The site on this target, a bacterial endonuclease/exonuclease/phosphatase domain-containing protein, posed a problem of mixed chemistry. Nonpolar side chains from a helix, a strand and nearby loops lay among polar and acidic groups, so a binder had to cover the former without depriving the latter of hydrogen bonds. All structures and outcomes described here were computed, and none was measured.

Target sequence: MKDKEIPTLIGGDFNIIPEDKDCYNPKAWEGDALFRPESINLWRSMLNIGYSDAFRIHNNRAAQFTFWDYQGGAWQKDHGIRIDHFLLSPEIADRMKSCTIDRAPRDKEKASDHTPIILEIHD

Starting nanobody (VHH): QVQLQESGGGLVQAGGSLRLSCAASGSDSRVILNGWYRQAPGKQRELLASISELGRTDYADSVKDRFTISRDNAKNTVYLQINSLKPEDTAVYYCNSLNLDGHYRLLLYWGQGTQVTVSS

Folding the sequences together gives this model.
Amino acid sequence: MKDKEIPTLIGGDFNIIPEDKDCYNPKAWEGDALFRPESINLWRSMLNIGYSDAFRIHNNRAAQFTFWDYQGGAWQKDHGIRIDHFLLSPEIADRMKSCTIDRAPRDKEKASDHTPIILEIHD
Amino acid sequence: QVQLQESGGGLVQAGGSLRLSCAASGSDSRVILNGWYRQAPGKQRELLASISELGRTDYADSVKDRFTISRDNAKNTVYLQINSLKPEDTAVYYCNSLNLDGHYRLLLYWGQGTQVTVSS
């Protein structure tokens, strides 16, 4: 089975909020393209065929966000969403050391509305 | 650019079967996942079945005993066999393709849809 995998690492801004716990207020995002059933179903399909959400391998807590709007005091209120991800095929997932969200850059003046997600894997 | 063309829809009596086809053309990128969806009037588009590049399949609970997804790589065509059709299966059926390009971007392509109408 392992020999039939094409090892693959896909990372970046997916513009998909995978589940309710990845959003500060699911109702506020209802109907949005990032939270539509079509987007979530596509995400779930990737997981069902064997890809892993790297961040969720070690962390299942709510309110772990990668994006906060500039408006409305979203950063100060922790009104965020998780839309930056790494999807890992099984061989790559087996080599994962850690996947973390670095919130510190988002708290800086002139920061991006996204914060980095960092993946470490073993050779 | 990928272009997807669905075919095989039509009018069929309840209890009948259809085989839907989704032919892909113009692709120079790697297919990660193919899917079949449907949308009935007044309802949200729903995922029915998916197939990975290595042939792993997944199905919605509502159809897993009646629908079968398959792919012919030589023809760049994905199929959905839909059996034991009910009037409730009446909808426009869409295929899609999720591709990974040479810059490791995920690109989502949709077909135009094919109508399936099931008479009682």

Residues were numbered sequentially along each chain, without an antibody numbering scheme. Each mutant was made from and compared with the baseline, the best design up to that point. All substitutions were in the binder.

## Mutant 1: N34T, L54V, G102S

L54 in CDR2 lay against target E5 and I6, whereas N34 in CDR1 and G102 in CDR3 had no stable partners. The mutant came out behind in the prediction. Its binding mode was unresolved, and the effect could not be assigned to one substitution.

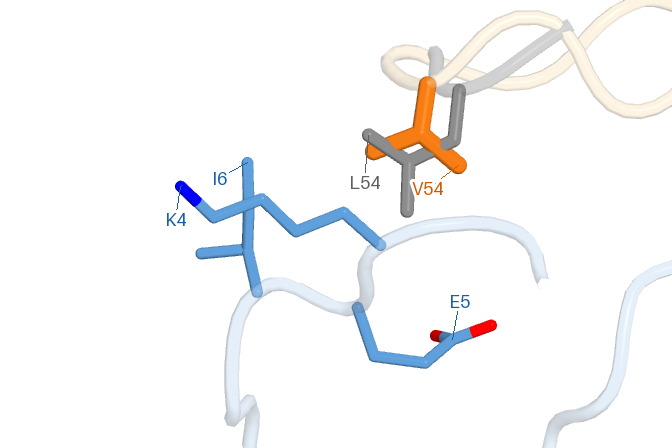
L54V near target K4, E5 and I6, with the old side chain in gray, the new one in orange and target residues in blue. Here and below, any dashes link polar atoms that lie close in one sampled model; only those that persist from model to model count as bonds in the text.

## Mutant 2: L33F, L100I, Y104F

L33 in CDR1 rested on the target helix at S45, M46 and I49. In CDR3, L100 contacted target I10, and Y104 grazed L9 and I10. The combination was predicted to be harmful and could not be placed reliably. Keeping the side chains nonpolar was apparently not enough, and their shape may have mattered.

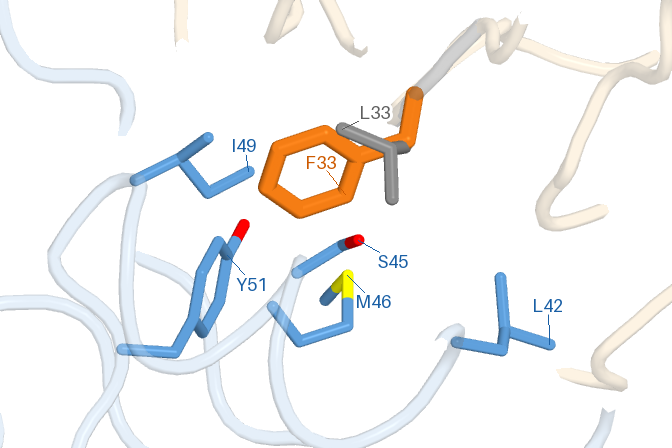
L33F, superposed on the baseline pose, with target L42, S45, M46, I49 and Y51.

## Mutant 3: L54V

This substitution alone shortened the leucine that touched target E5 and I6. Weaker binding was predicted, with no dependable pose. Valine, being shorter and branched next to the backbone, may have covered I6 less well.

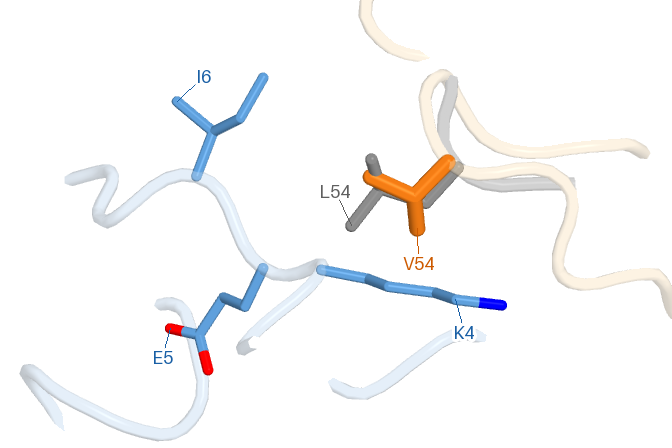
L54V beside target K4, E5 and I6.

## Mutant 4: L33F, S52R, L108E

All three original residues faced the target helix: L33 at S45, M46 and I49, S52 of CDR2 at I49, and L108 of CDR3 at L42. The modelled interface deteriorated, and the arrangement of the chains became uncertain. Added bulk or charge could have been responsible, but the substitutions were not separated.

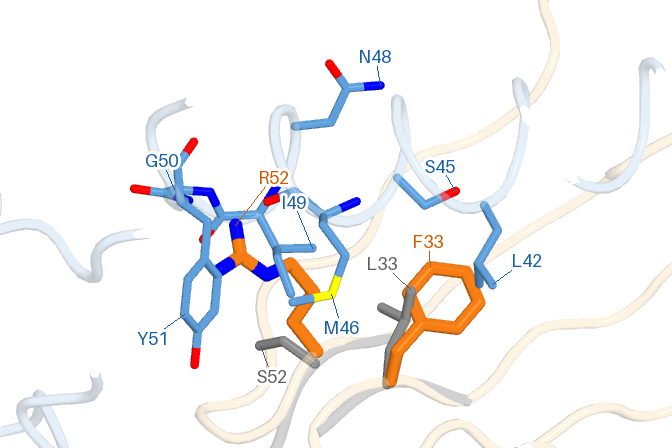
S52R and L33F, superposed on the baseline pose, with target S45, M46, N48 and I49.

## Mutant 5: R30I

R30 in CDR1 formed a hydrogen bond with target T8. Isoleucine was predicted to be damaging. Although no credible complex was available to inspect, a hydrocarbon side chain cannot supply that bond, which offered a plausible explanation.

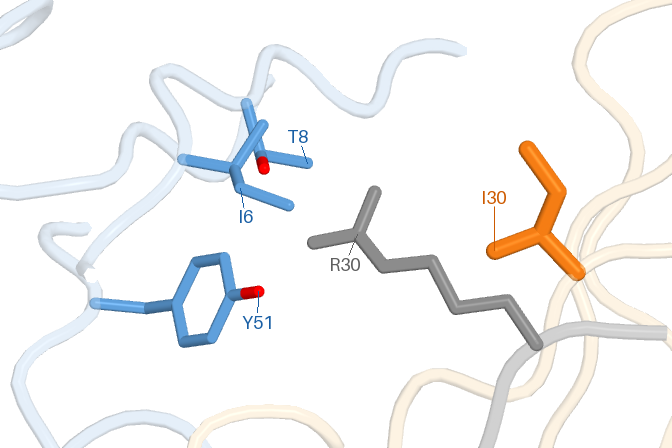
R30I near target I6, T8 and Y51.

## Mutant 6: S52T

S52 sat against target I49, and threonine added a methyl group while keeping the hydroxyl. The mutant was predicted to bind more weakly. Its placement was doubtful, so crowding against I49 remained only a possibility.

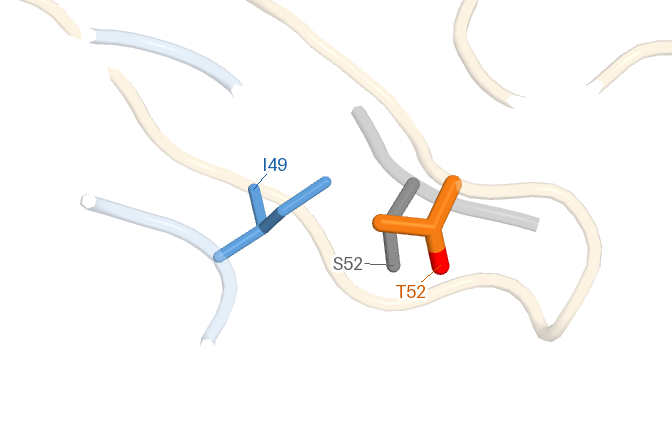
S52T next to target I49.

## Mutant 7: L100R

L100 made a nonpolar contact with I10 on the target strand. With arginine there, the design fell behind in the prediction and lacked a well-defined pose. A charged group was probably a poor match for this hydrophobic patch.

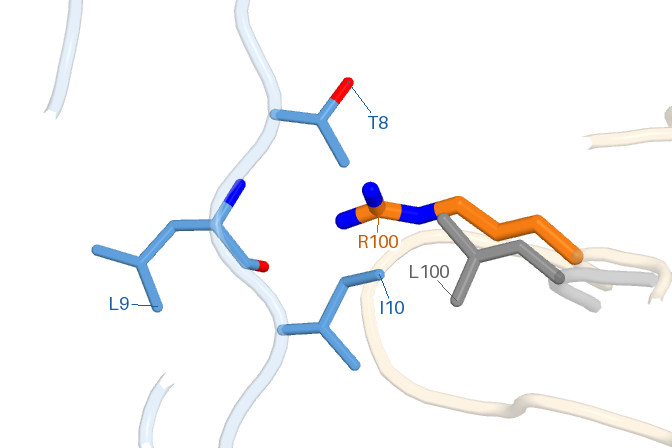
L100R, superposed on the baseline pose, with target T8, L9 and I10.

## Mutant 8: R30W, S50P, L98F

R30 was hydrogen-bonded to target T8, S50 in CDR2 brushed S45, and L98 in CDR3 lay on L42 and M46. Together the substitutions were predicted to be harmful, and no reliable geometry emerged. Losing the arginine or constraining the backbone with proline might have sufficed, so L98F could not be judged individually.

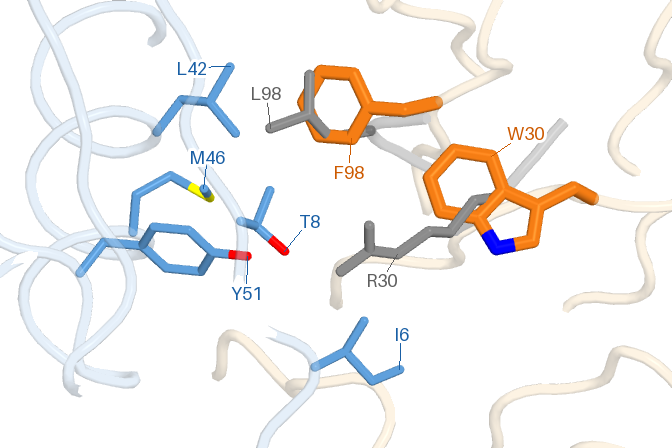
L98F and R30W, superposed on the baseline pose, with target I6, T8, L42 and M46.

## Mutant 9: L54R

Arginine replaced the leucine contacting target E5 and I6, in a stretch carrying both acidic and basic residues. The modelled interface deteriorated, leaving the binder's position unsettled. As with valine, the loss of leucine's fit against I6 may have been the cause.

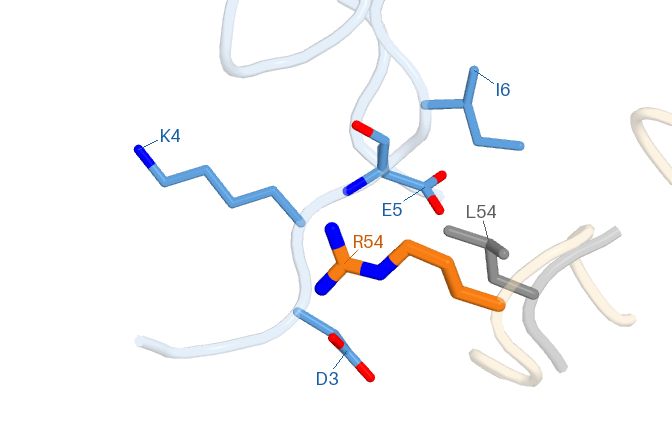
L54R near target D3, K4, E5 and I6.

## Mutant 10: Y104A

Y104 made only glancing contact with target L9 and I10. Removal of its ring was predicted to be tolerated, with essentially no change, and the baseline was kept. A104 lightly touched I10 and G11, suggesting that the aromatic side chain had contributed little.

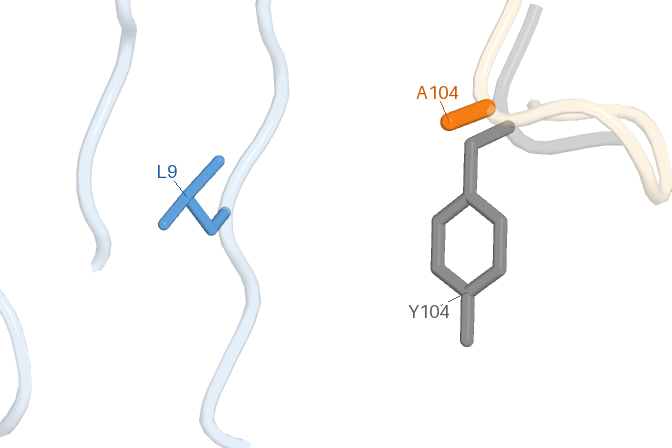
Y104A beside target L9.

## Mutant 11: S52R, E53Y, L98I

S52 contacted target I49, the adjacent E53 skimmed I6 and Y51, and L98 met L42 and M46. Binding was predicted to weaken, and the mutant had no trustworthy placement. Position 52 may have been short of room, consistent with mutants 4 and 6, but the other substitutions could also have contributed.

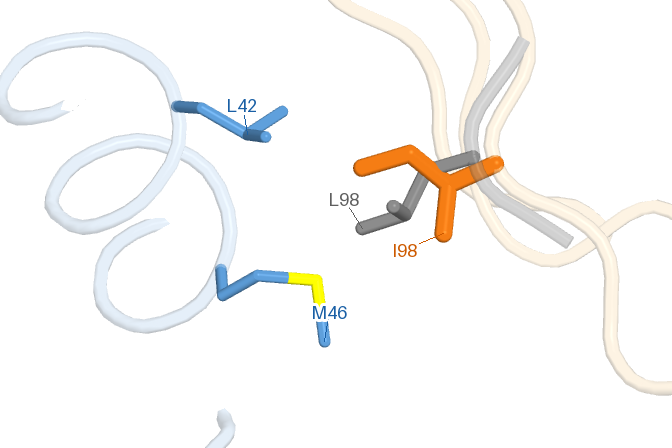
L98I, superposed on the baseline pose, with target L42 and M46.

## Mutant 12: L108D

A short acidic side chain replaced L108, which lay against target L42. This mutant came out far ahead in the prediction and became the baseline.

D108 still contacted L42, and the new interactions appeared elsewhere in CDR3. Y104 formed a backbone-to-backbone hydrogen bond with target G11, and L106 reached M46. Meanwhile, L54 lost contact with target E5, and D58 lost its hydrogen bond to N48. The contact with L42 did not explain the gain, but aspartate may have helped CDR3 settle against the target strand. Glutamate had been tried here only with other substitutions, so the two acids could not be compared directly.

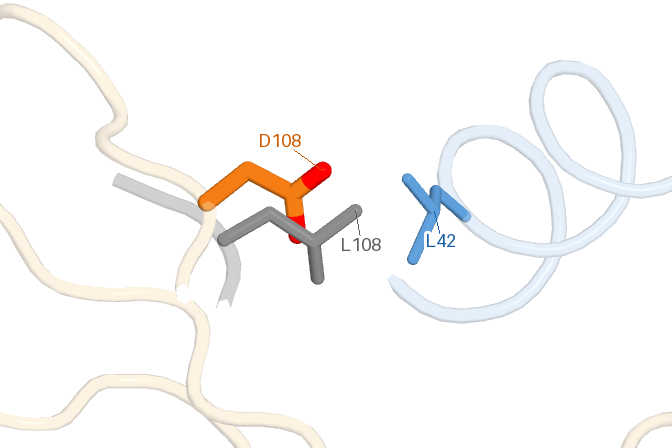
L108D next to target L42.

## Mutant 13: N34T

N34 had no persistent contact with the target. Threonine was predicted to be harmless but brought no advantage, and it was not carried forward. T34 likewise found no steady partner, which probably accounted for the neutral result.

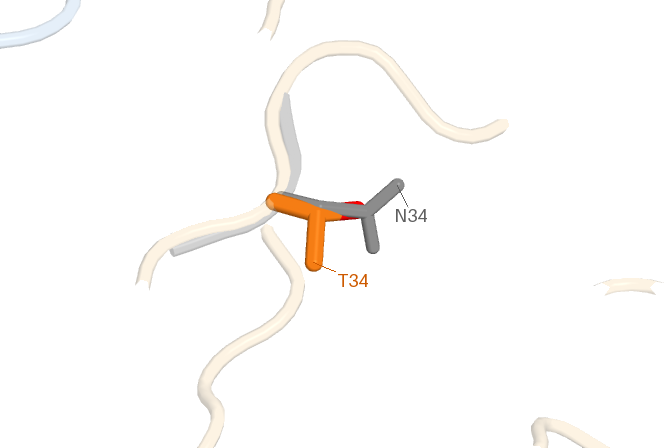
N34T, with no target residue close enough to be drawn.

## Mutant 14: L54V

Valine was introduced into the L108D baseline, where L54 contacted only target I6. The mutant was predicted to bind more weakly. V54 touched both K4 and I6, so contact with an additional residue did not ensure improvement. Leucine's longer side chain presumably fitted I6 better.

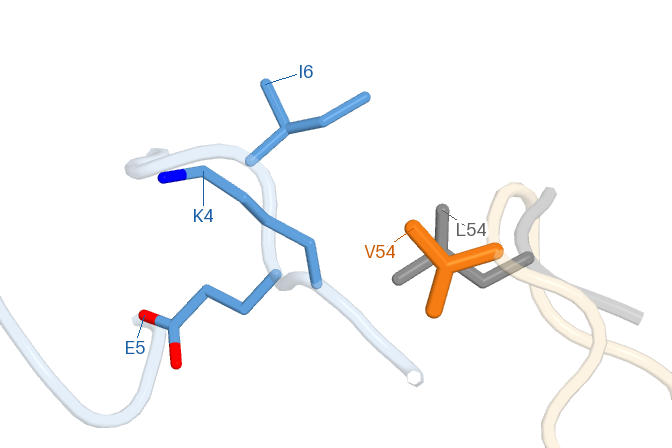
L54V with target K4, E5 and I6.

## Mutant 15: L33M

In this baseline, L33 rested on target S45 and I49. Methionine was predicted to be advantageous and was retained alongside L108D.

M33 contacted target M46 and I49. Binder Y37 came to lie against target E38, R45 formed a salt bridge with that glutamate, and S50 gained a hydrogen bond to target S45. Binder I32 and L98 lost their packing on M46, as did Q44 on P37. The flexible, unbranched methionine may have let the nanobody seat better along the helix. Phenylalanine, seen here only in combinations, would have offered less freedom.

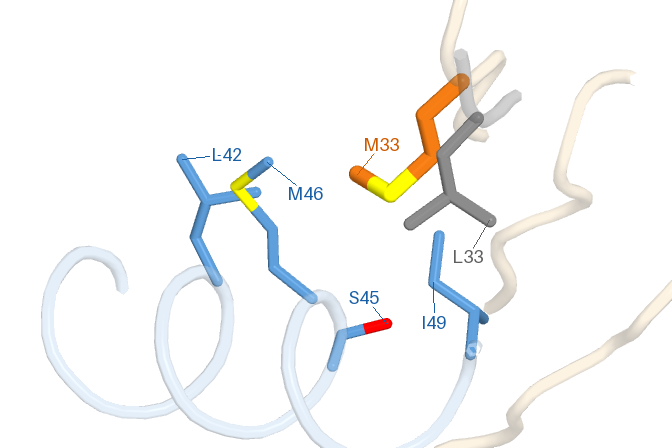
L33M among target L42, S45, M46 and I49.

## Mutant 16: L98W, L100M, Y104A

All three substitutions were in CDR3. L98 by now only grazed target L42 and M46, L100 contacted I10, and Y104 lay on L9 with its backbone hydrogen-bonded to G11. The modelled interface improved, and all three were carried forward.

The pose shifted. W98 nestled among target I16, S39, L42, W43 and M46, M100 contacted F14, and the backbone of A104 bonded to that of D13. R30 left target I6 and T8 for a hydrogen bond to the L9 backbone. M33 added contacts with L42 and S45, while the salt bridge from binder R45 to target E38 was lost. The broad indole plausibly filled a largely hydrophobic space that leucine had left open, but the gain could be credited only to the set. Y104A alone had been neutral in the starting design.

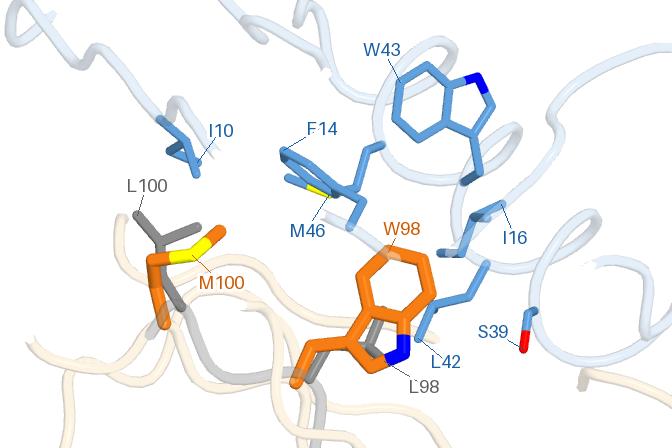
L98W and L100M with target I10, F14, I16, S39, L42, W43 and M46, with the previous binder superposed on the mutant's pose.

## Final design and site preferences

Mutant 16 was the best design overall. It carried L33M, L98W, L100M, Y104A and L108D, had a confidently modelled interface, and came out far ahead of the starting nanobody in the prediction.

Final sequence: QVQLQESGGGLVQAGGSLRLSCAASGSDSRVIMNGWYRQAPGKQRELLASISELGRTDYADSVKDRFTISRDNAKNTVYLQINSLKPEDTAVYYCNSWNMDGHARLLDYWGQGTQVTVSS

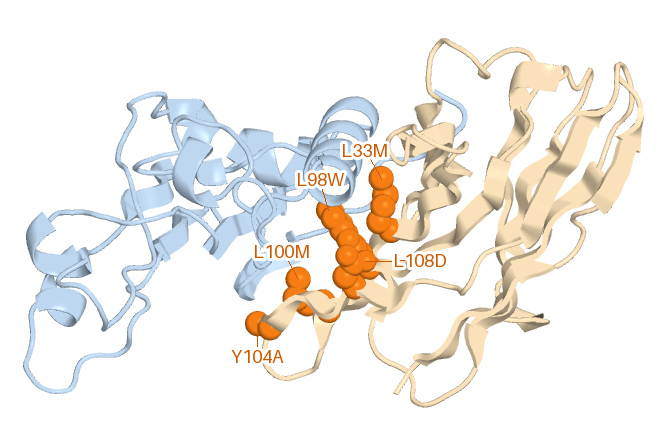
The final complex, with the target in pale blue, the binder in pale orange and side chains that differ from the start as orange spheres.

The predictions favored nonpolar coverage of the target helix at L42, M46 and I49, with flexible methionine at binder position 33. As a set, they favored tryptophan at 98 reaching toward target I16 and W43, methionine at 100 against F14, and alanine at 104. The backbones of binder A104 and L106 paired with target D13, an interaction requiring no large side chain. Aspartate at 108 was strongly preferred to leucine, perhaps through an effect on CDR3 conformation.

Around this core, the predictions favored keeping R30 as a hydrogen-bond donor, a small serine at 52 beside target I49, and leucine at 54 against target I6. Binder Y37, S50, R56 and D58 supplied further hydrogen bonds along the helix, although their individual value was not tested. The substitutions to avoid, as predicted in the backgrounds examined, were isoleucine at 30, threonine at 52, valine or arginine at 54, and arginine at 100.